# Substitutions in a minibinder against the ferric uptake regulation protein

Target, the ferric uptake regulation protein from Oceanospirillales: MNTMEKVADWCNQRGERFTPSRQLVLQLLSEQPHAVTAYQLLDILQQQMPQAKPPTVYRALDFLQRMGVVHRIDSQNAYLVCDDFPHRHDAAFLVCDGCGNVSEVNPDHLQFELLRKEAADRRFVIEHTTLEVRGRCVDCQQ

Starting minibinder, 63 residues: MKLTEEEVEEDKRDYREYFERFKRRGRPPEVRFILRHLRRLARKVESPEQRAQLRALVEELLR

Structure prediction before any mutation:
């Protein structure tokens, strides 16, 4: 089952509408070789939806993020499609400062026990955890 | 570009919402992106009245 079909099923299960504009935004994102900014996405989207405006893009991104389909990379101000959909609550990324490559790491292999204890001590409910690690990939260490 | 009165009001509401959200969250690049495209929209609309409304929104947001 491809990503579009998986997302459509997920939205249906949750009673959410996967509108044509949301579908188009996801399709365009999935076709990009790396994370893209909302600026870049708007330029691409306008080729098929000439009336698209920044709110058009942000509404679709808000939806896709809420559904766990898309993640934002804060250091790049950019968005990418989740490698392991439907994991929607936790995400971990290795971001190369040399070339900008982003690798998603399976968060299930990470131990957040101390963080959970800190939150519990403060009576804080953790709803989402995103880890962004910056460094240098093997190609950028020279 | 020709917009209905409903479309102009919807656009104004949407631009204000995302501007305020990104301003509150301390996201200057997104704030600039919103303003840039709002100004572009104002230049593209054919109605001088709608253009004035959109430019007035820019002034409001910059206060």
């Amino acid at each position: 089952m491809n990503t579009m079909e998986k997302v459509a099923d997920w939205c249906n299960q949750r009673g959410e509408r996967f509108t044509p504009s949301r579908q188009l935004v996801l399709q365009l994102l999935s076709e990009q070789p790396h994370a893209v900014t909302a600026y870049q996405l708007l330029d691409i989207l306008q080729q098929q939806m000439p009336q698209a405006k920044p709110p058009t893009v942000y509404r679709a991104l808000d939806f896709l993020q809420r559904m766990g389909v898309v993640h934002r990379i804060d250091s790049q101000n950019a968005y990418l499609v989740c490698d392991d959909f439907p994991h929607r609550h936790d995400a971990a990324f290795l971001v190369c400062d040399g070339c900008g490559n982003v690798s998603e790491v399976n968060p299930d292999h990470l131990q957040f026990e101390l963080l959970r204890k800190e939150a519990a001590d403060r009576r804080f409910v953790i709803e989402h955890t995103t880890l962004e690690v910056r460094g240098r990939c093997v190609d950028c260490q020279q | 570009m020709k917009l209905t009165e409903e479309e102009v009001e919807e656009d104004k509401r949407d631009y204000r919402e995302y501007f305020e959200r990104f301003k509150r969250r301390g996201r200057p690049p997104e704030v600039r992106f919103i303003l840039r495209h709002l100004r572009r929209l104002a230049r593209k609309v054919e109605s001088p009245e709608q253009r004035a409304q959109l430019r007035a929104l820019v002034e409001e947001l910059l206060r």

The site on the target centred on Pro54, Pro55 and Tyr58, with Ala38, Tyr39 and Leu42 extending this largely nonpolar surface. Target Lys53, Arg59, Asp62, Arg72 and Asn77 offered charged and polar partners. The binder met the site with two helices and the loop between them.

All structures and outcomes here were predicted by computation, and none was checked by experiment. Each mutant was compared with the parent sequence, meaning the best design up to that point. Substitutions always refer to the binder.

1. Asp11Lys + Phe22Leu + Glu30Met. On helix 1, Asp11 had formed a salt bridge with target Lys53, and Phe22 had rested on target Tyr58. On helix 2, Glu30 had paired with target Arg72 and hydrogen-bonded to target Asn77. The mutant was predicted to bind far worse and could not be placed reliably. Repulsion between the new lysine and target Lys53 was a plausible cause, although any of the substitutions could have contributed.

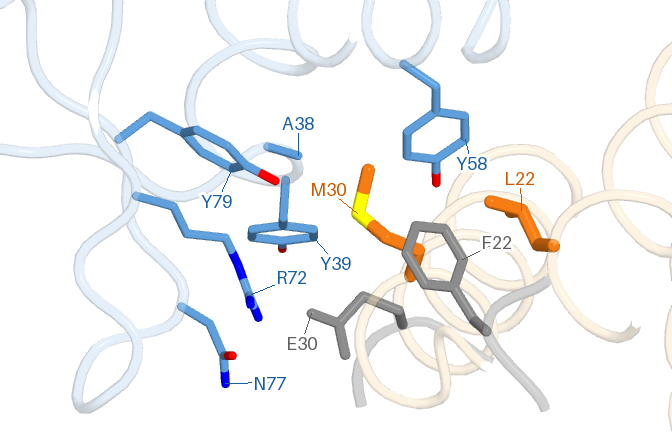
Glu30Met and Phe22Leu near target Tyr58, Arg72 and Asn77, with old side chains in gray, new ones in orange and target residues in blue. Each close-up shows one of several predicted models, with close polar atoms joined by dashes; a bond that most other predictions lack is treated as absent in the text.

2. Tyr15Trp + Arg21Lys + His37Leu. On helix 1, Tyr15 had covered target Lys53, Pro54 and Pro55, and Arg21 had formed a salt bridge with target Asp62. His37, on helix 2, had touched target Leu42 and Pro54. The calculation strongly disfavored the combination and gave no dependable binding position. The larger tryptophan may have fitted poorly against the rigid prolines, but its effect was not isolated.

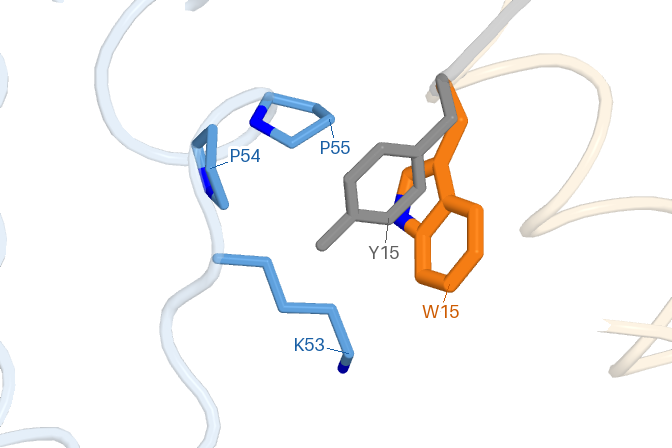
Tyr15Trp, overlaid on the parent's pose, with target Lys53, Pro54 and Pro55.

3. Asp14Trp. This helix 1 aspartate had lain against target Pro55 and formed a salt bridge with target Arg59. The substitution was predicted to be highly damaging, leaving no well-defined complex. It probably both removed a useful charge pair and forced a bulky ring into a space suited to a short side chain.

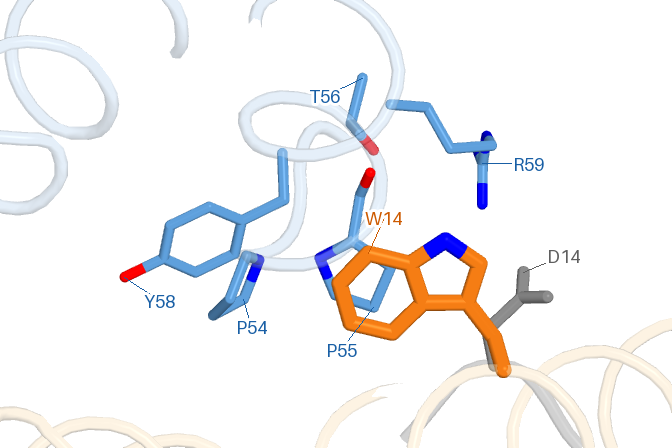
Asp14Trp, overlaid on the parent's pose, with target Pro55, Tyr58 and Arg59.

4. Tyr15Leu. The tyrosine had lain across target Lys53, Pro54 and Pro55. Leucine was expected to hurt greatly, and the binder's placement became uncertain. Aromatic faces stack well on proline rings, and a branched aliphatic side chain likely could not reproduce that fit.

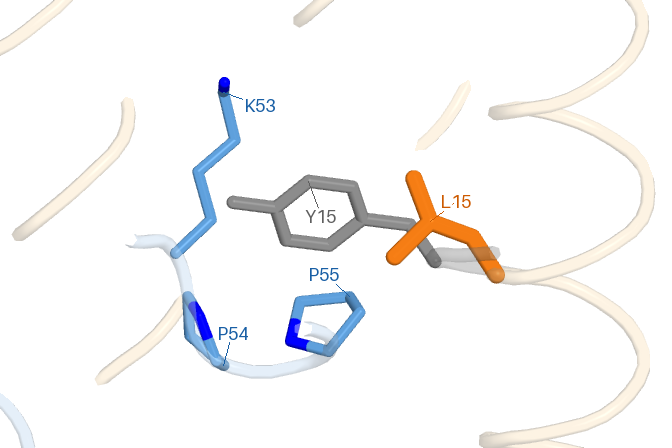
Tyr15Leu, superimposed on the parent's pose, beside target Lys53, Pro54 and Pro55.

5. Arg21Val + Arg27Tyr + His37Phe. Arg21 had paired with target Asp62, Arg27 in the loop had touched the like-charged target Arg72, and His37 had contacted target Leu42 and Pro54. Predicted binding was much worse. With no trustworthy arrangement to inspect, the cause remained open, though crowding by phenylalanine was one possibility.

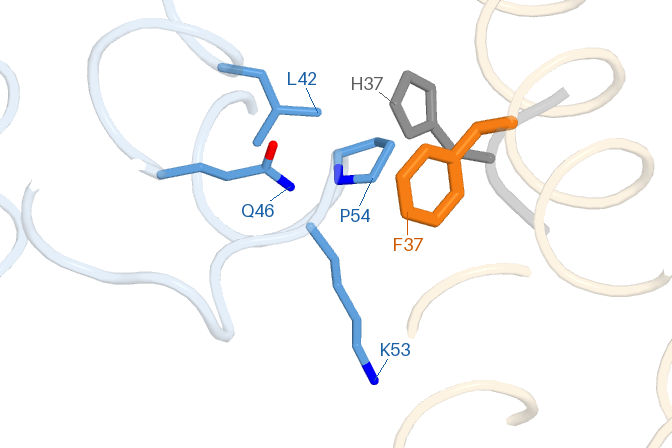
His37Phe with target Leu42, Gln46, Lys53 and Pro54.

6. His37Gly. The histidine had leaned on target Leu42 and Pro54. Its removal was favored by the calculation, and this mutant became the parent sequence. Gly37 only grazed target Pro54, so its own contacts did not explain the gain. Glycine usually costs a helix some stability, but losing the side chain may have let neighboring residues settle better against the target.

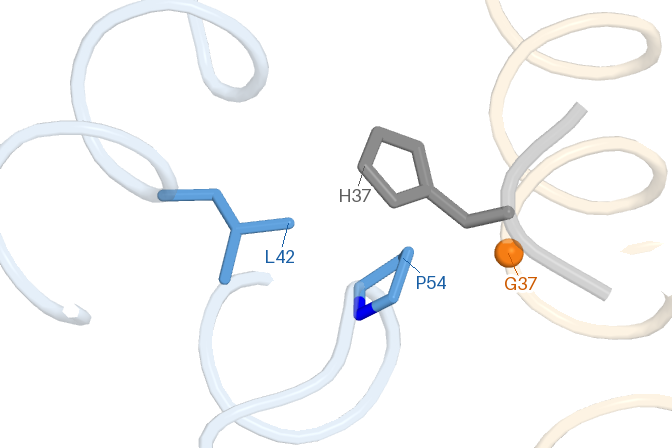
His37Gly with target Leu42 and Pro54.

7. Tyr18Phe + Arg27Phe + Glu30Leu. Tyr18, on helix 1, had contacted target Pro55, Tyr58, Arg59 and Asp62, with hydrogen bonds to Asp62 and the Arg59 backbone. Binder Arg27 and Glu30 had both hydrogen-bonded to target Asn77, with Arg27 close to target Arg72 and Glu30 paired with it. The set was predicted to be severely damaging and yielded no reliable complex. Stripping so many polar groups at once probably left their target partners unsatisfied.

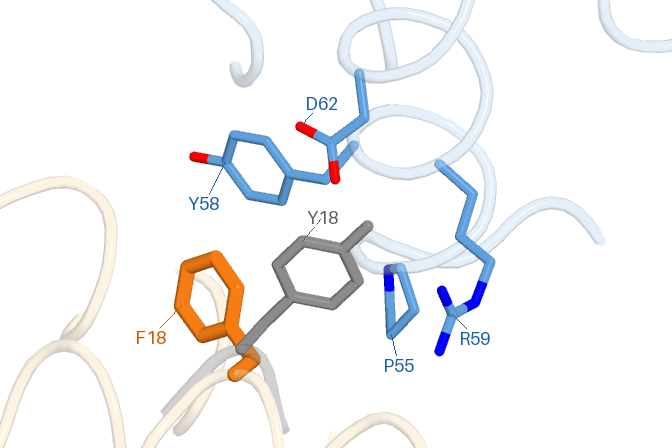
Tyr18Phe, overlaid on the parent's pose, with target Pro55, Tyr58, Arg59 and Asp62.

8. Asp14Trp + Tyr18Trp + Phe22Ile. Asp14 had paired with target Arg59, Tyr18 had reached from target Pro55 to Asp62, and Phe22 had touched target Tyr58. The calculation heavily disfavored this mutant and could not settle on its position. Asp14Trp had been very damaging alone in mutant 3 and may have been enough here, so little could be inferred about the other substitutions.

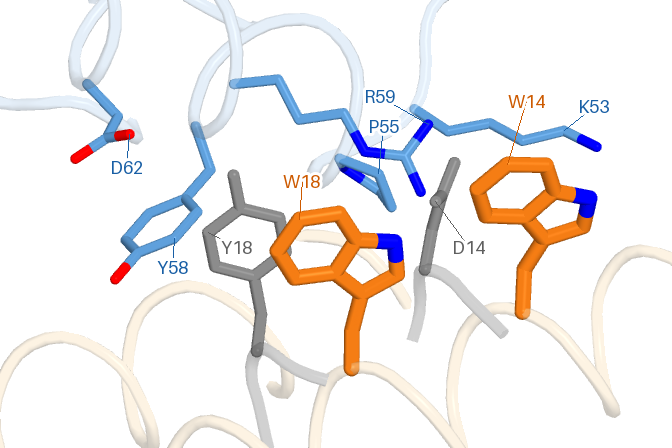
Tyr18Trp and Asp14Trp near target Pro55, Tyr58, Arg59 and Asp62.

9. Glu17Met + Arg21Gln + Arg36Lys. On helix 1, Glu17 and Arg21 had formed salt bridges with target Arg59 and Asp62, respectively. Arg36, on helix 2, had just brushed target Tyr39. Together the substitutions were expected to hurt. Met17 and Gln21 made no lasting contact with the target, while Lys36 kept the faint touch. Reduced charge pairing was a likely reason, though the individual contributions could not be separated.

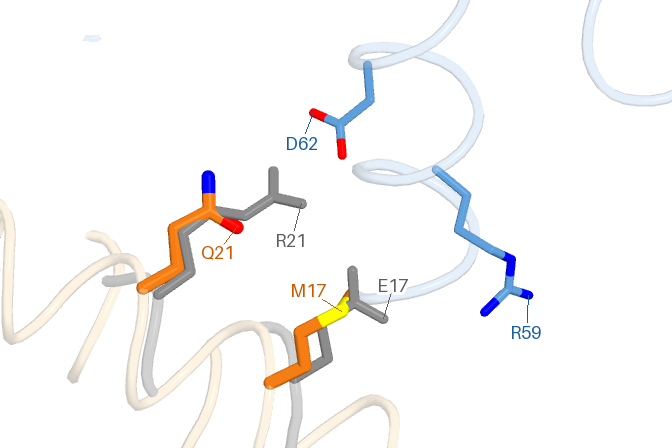
Arg21Gln and Glu17Met with target Arg59 and Asp62.

10. Asp11Asn. The aspartate had sat against target Lys53 in a salt bridge. The mutant was predicted to bind worse. Asn11 still touched the lysine, but the salt bridge was gone. Because aspartate and asparagine are nearly the same size, the result pointed to the negative charge as the useful feature.

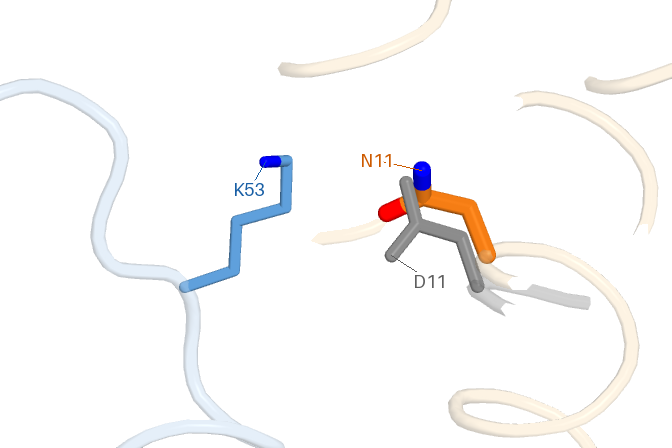
Asp11Asn beside target Lys53.

11. Asp11Leu. Here a hydrophobic residue replaced the same partner of target Lys53. It was predicted to be very damaging, and no clear binding position emerged. The loss exceeded that with asparagine, perhaps because leucine offered the lysine's amino group neither a charge nor a hydrogen-bond acceptor.

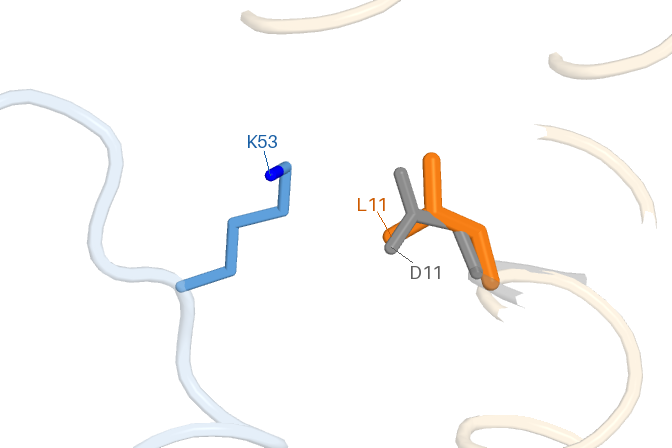
Asp11Leu, superimposed on the parent's pose, beside target Lys53.

12. Tyr18Leu + Glu30Asp + Phe33Val. Tyr18 had hydrogen-bonded to target Arg59 and Asp62, and Glu30 had engaged target Arg72 and Asn77. Phe33, on helix 2, had nestled among target Ala38, Tyr39, Leu42, Pro54 and Tyr58. The combination was predicted to be tolerated, with about no net change, and the parent sequence was kept. Leu18 retained contact with target Pro55 and Tyr58, and Val33 with target Tyr39, Pro54 and Tyr58. Asp30 lost the salt bridge but lay against target Tyr58, hydrogen-bonding to it and to target Asn77. Binder Arg27 gained a hydrogen bond to target Tyr79. These new bonds may have offset the losses.

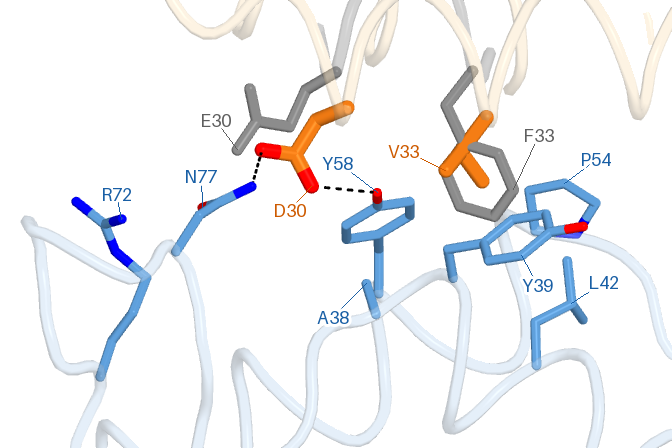
Phe33Val and Glu30Asp with target Tyr39, Pro54, Tyr58, Arg72 and Asn77.

13. Tyr15Leu + Glu17His + Tyr18Phe. Tyr15 had covered target Lys53, Pro54 and Pro55, Glu17 had paired with target Arg59, and Tyr18 had hydrogen-bonded to target Arg59 and Asp62. The mutant was predicted to bind far worse, with no credible placement. Tyr15Leu could have accounted for this, given its effect alone in mutant 4.

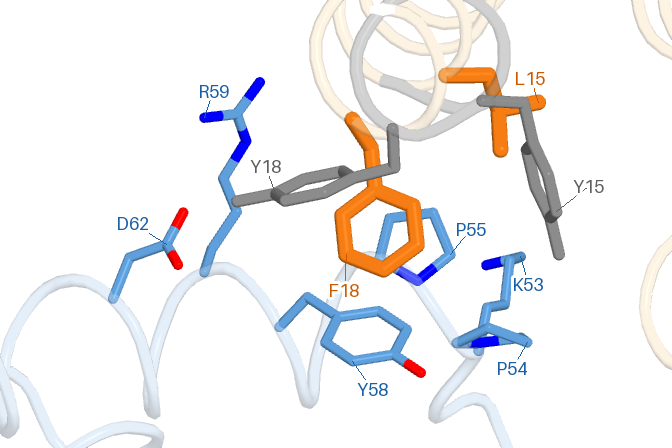
Tyr18Phe and Tyr15Leu, overlaid on the parent's pose, with target Lys53, Pro54, Pro55, Tyr58, Arg59 and Asp62.

14. Tyr18Met + Arg27Leu + Phe33Trp. Tyr18 had hydrogen-bonded to target Arg59 and Asp62, Arg27 had done so to target Asn77, and Phe33 had occupied the patch around target Tyr39 and Tyr58. These substitutions were expected to hurt badly. The binder shifted, with Met18 on target Pro54, Pro55 and Tyr58, Trp33 on target Tyr39, Leu42 and Pro54, and Leu27 lacking a stable partner. Binder Tyr15 lost target Pro54, while binder Arg25 gained a salt bridge to target Asp62 and binder Glu30 a hydrogen bond to target Tyr58. Tryptophan's bulk may have displaced the binder, though it was not tried alone.

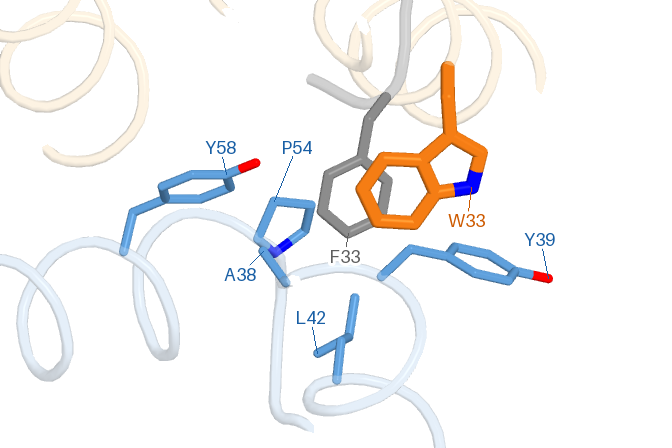
Phe33Trp among target Ala38, Tyr39, Leu42, Pro54 and Tyr58.

15. Pro29Glu + Glu30Asp + Phe33Leu. Pro29, on helix 2, had made no persistent target contact. Glu30 had engaged target Arg72 and Asn77, and Phe33 had touched target Ala38, Tyr39, Leu42, Pro54 and Tyr58. The set was predicted to be advantageous and was carried forward as the parent sequence. Glu29 only skimmed target Asn77, and Leu33 kept the phenylalanine's partners except target Leu42. As in mutant 12, Asp30 hydrogen-bonded to target Tyr58 and Asn77, and binder Arg27 to target Tyr79. Smaller side chains at positions 30 and 33 may have allowed a closer fit, this time with binder Tyr18 intact, but no single substitution could be credited.

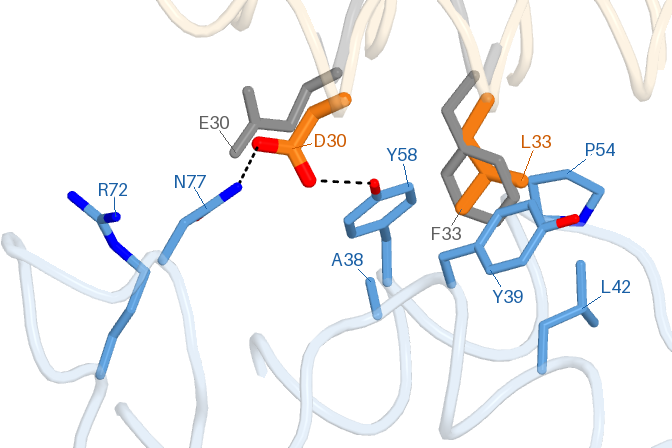
Phe33Leu and Glu30Asp with target Ala38, Tyr39, Pro54, Tyr58 and Asn77.

16. Arg21Leu. The arginine had formed a salt bridge with target Asp62. Leucine was predicted to be tolerated without a gain, so the parent sequence stayed. Leu21 had no consistent contact with the target. The salt bridge appeared dispensable in this background, possibly because binder Tyr18 also supplied a partner for target Asp62.

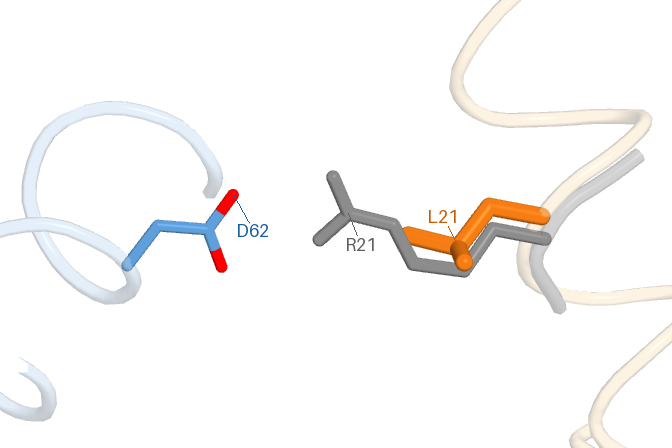
Arg21Leu beside target Asp62.

The best design was mutant 15, which carried Pro29Glu + Glu30Asp + Phe33Leu + His37Gly. It was predicted to bind far better than the starting minibinder, and its interface was modelled with confidence.

Final sequence: MKLTEEEVEEDKRDYREYFERFKRRGRPEDVRLILRGLRRLARKVESPEQRAQLRALVEELLR

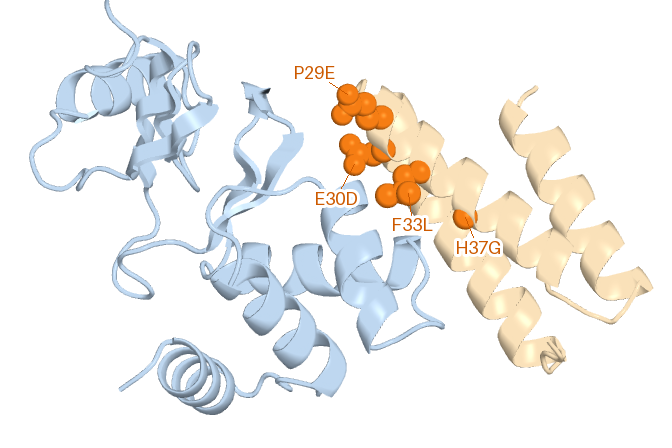
The whole final complex, with the target in pale blue, the binder in pale orange and side chains that differ from the start as orange spheres.

On binder helix 1, the predictions favored aspartates at positions 11 and 14, facing target Lys53 and Arg59, and tyrosine at 15, over target Pro54 and Pro55. Single substitutions supported all three choices. Binder Tyr18, Phe22 and Ile34 surrounded target Tyr58, although none was varied alone, while the charge at position 21 appeared optional.

On helix 2, the predictions favored glycine at 37 and, as a set with Glu29, a short acid at 30 to hydrogen-bond with target Tyr58 and Asn77 plus a medium-sized hydrophobic residue at 33 for the patch around target Tyr39. The clearest things to avoid were loss of the charge at 11, tryptophan at 14 and leucine at 15. Hydrophobic residues at 27, 30 or 37 and tryptophan at 15, 18 or 33 were also disfavored, but that evidence came only from combined substitutions.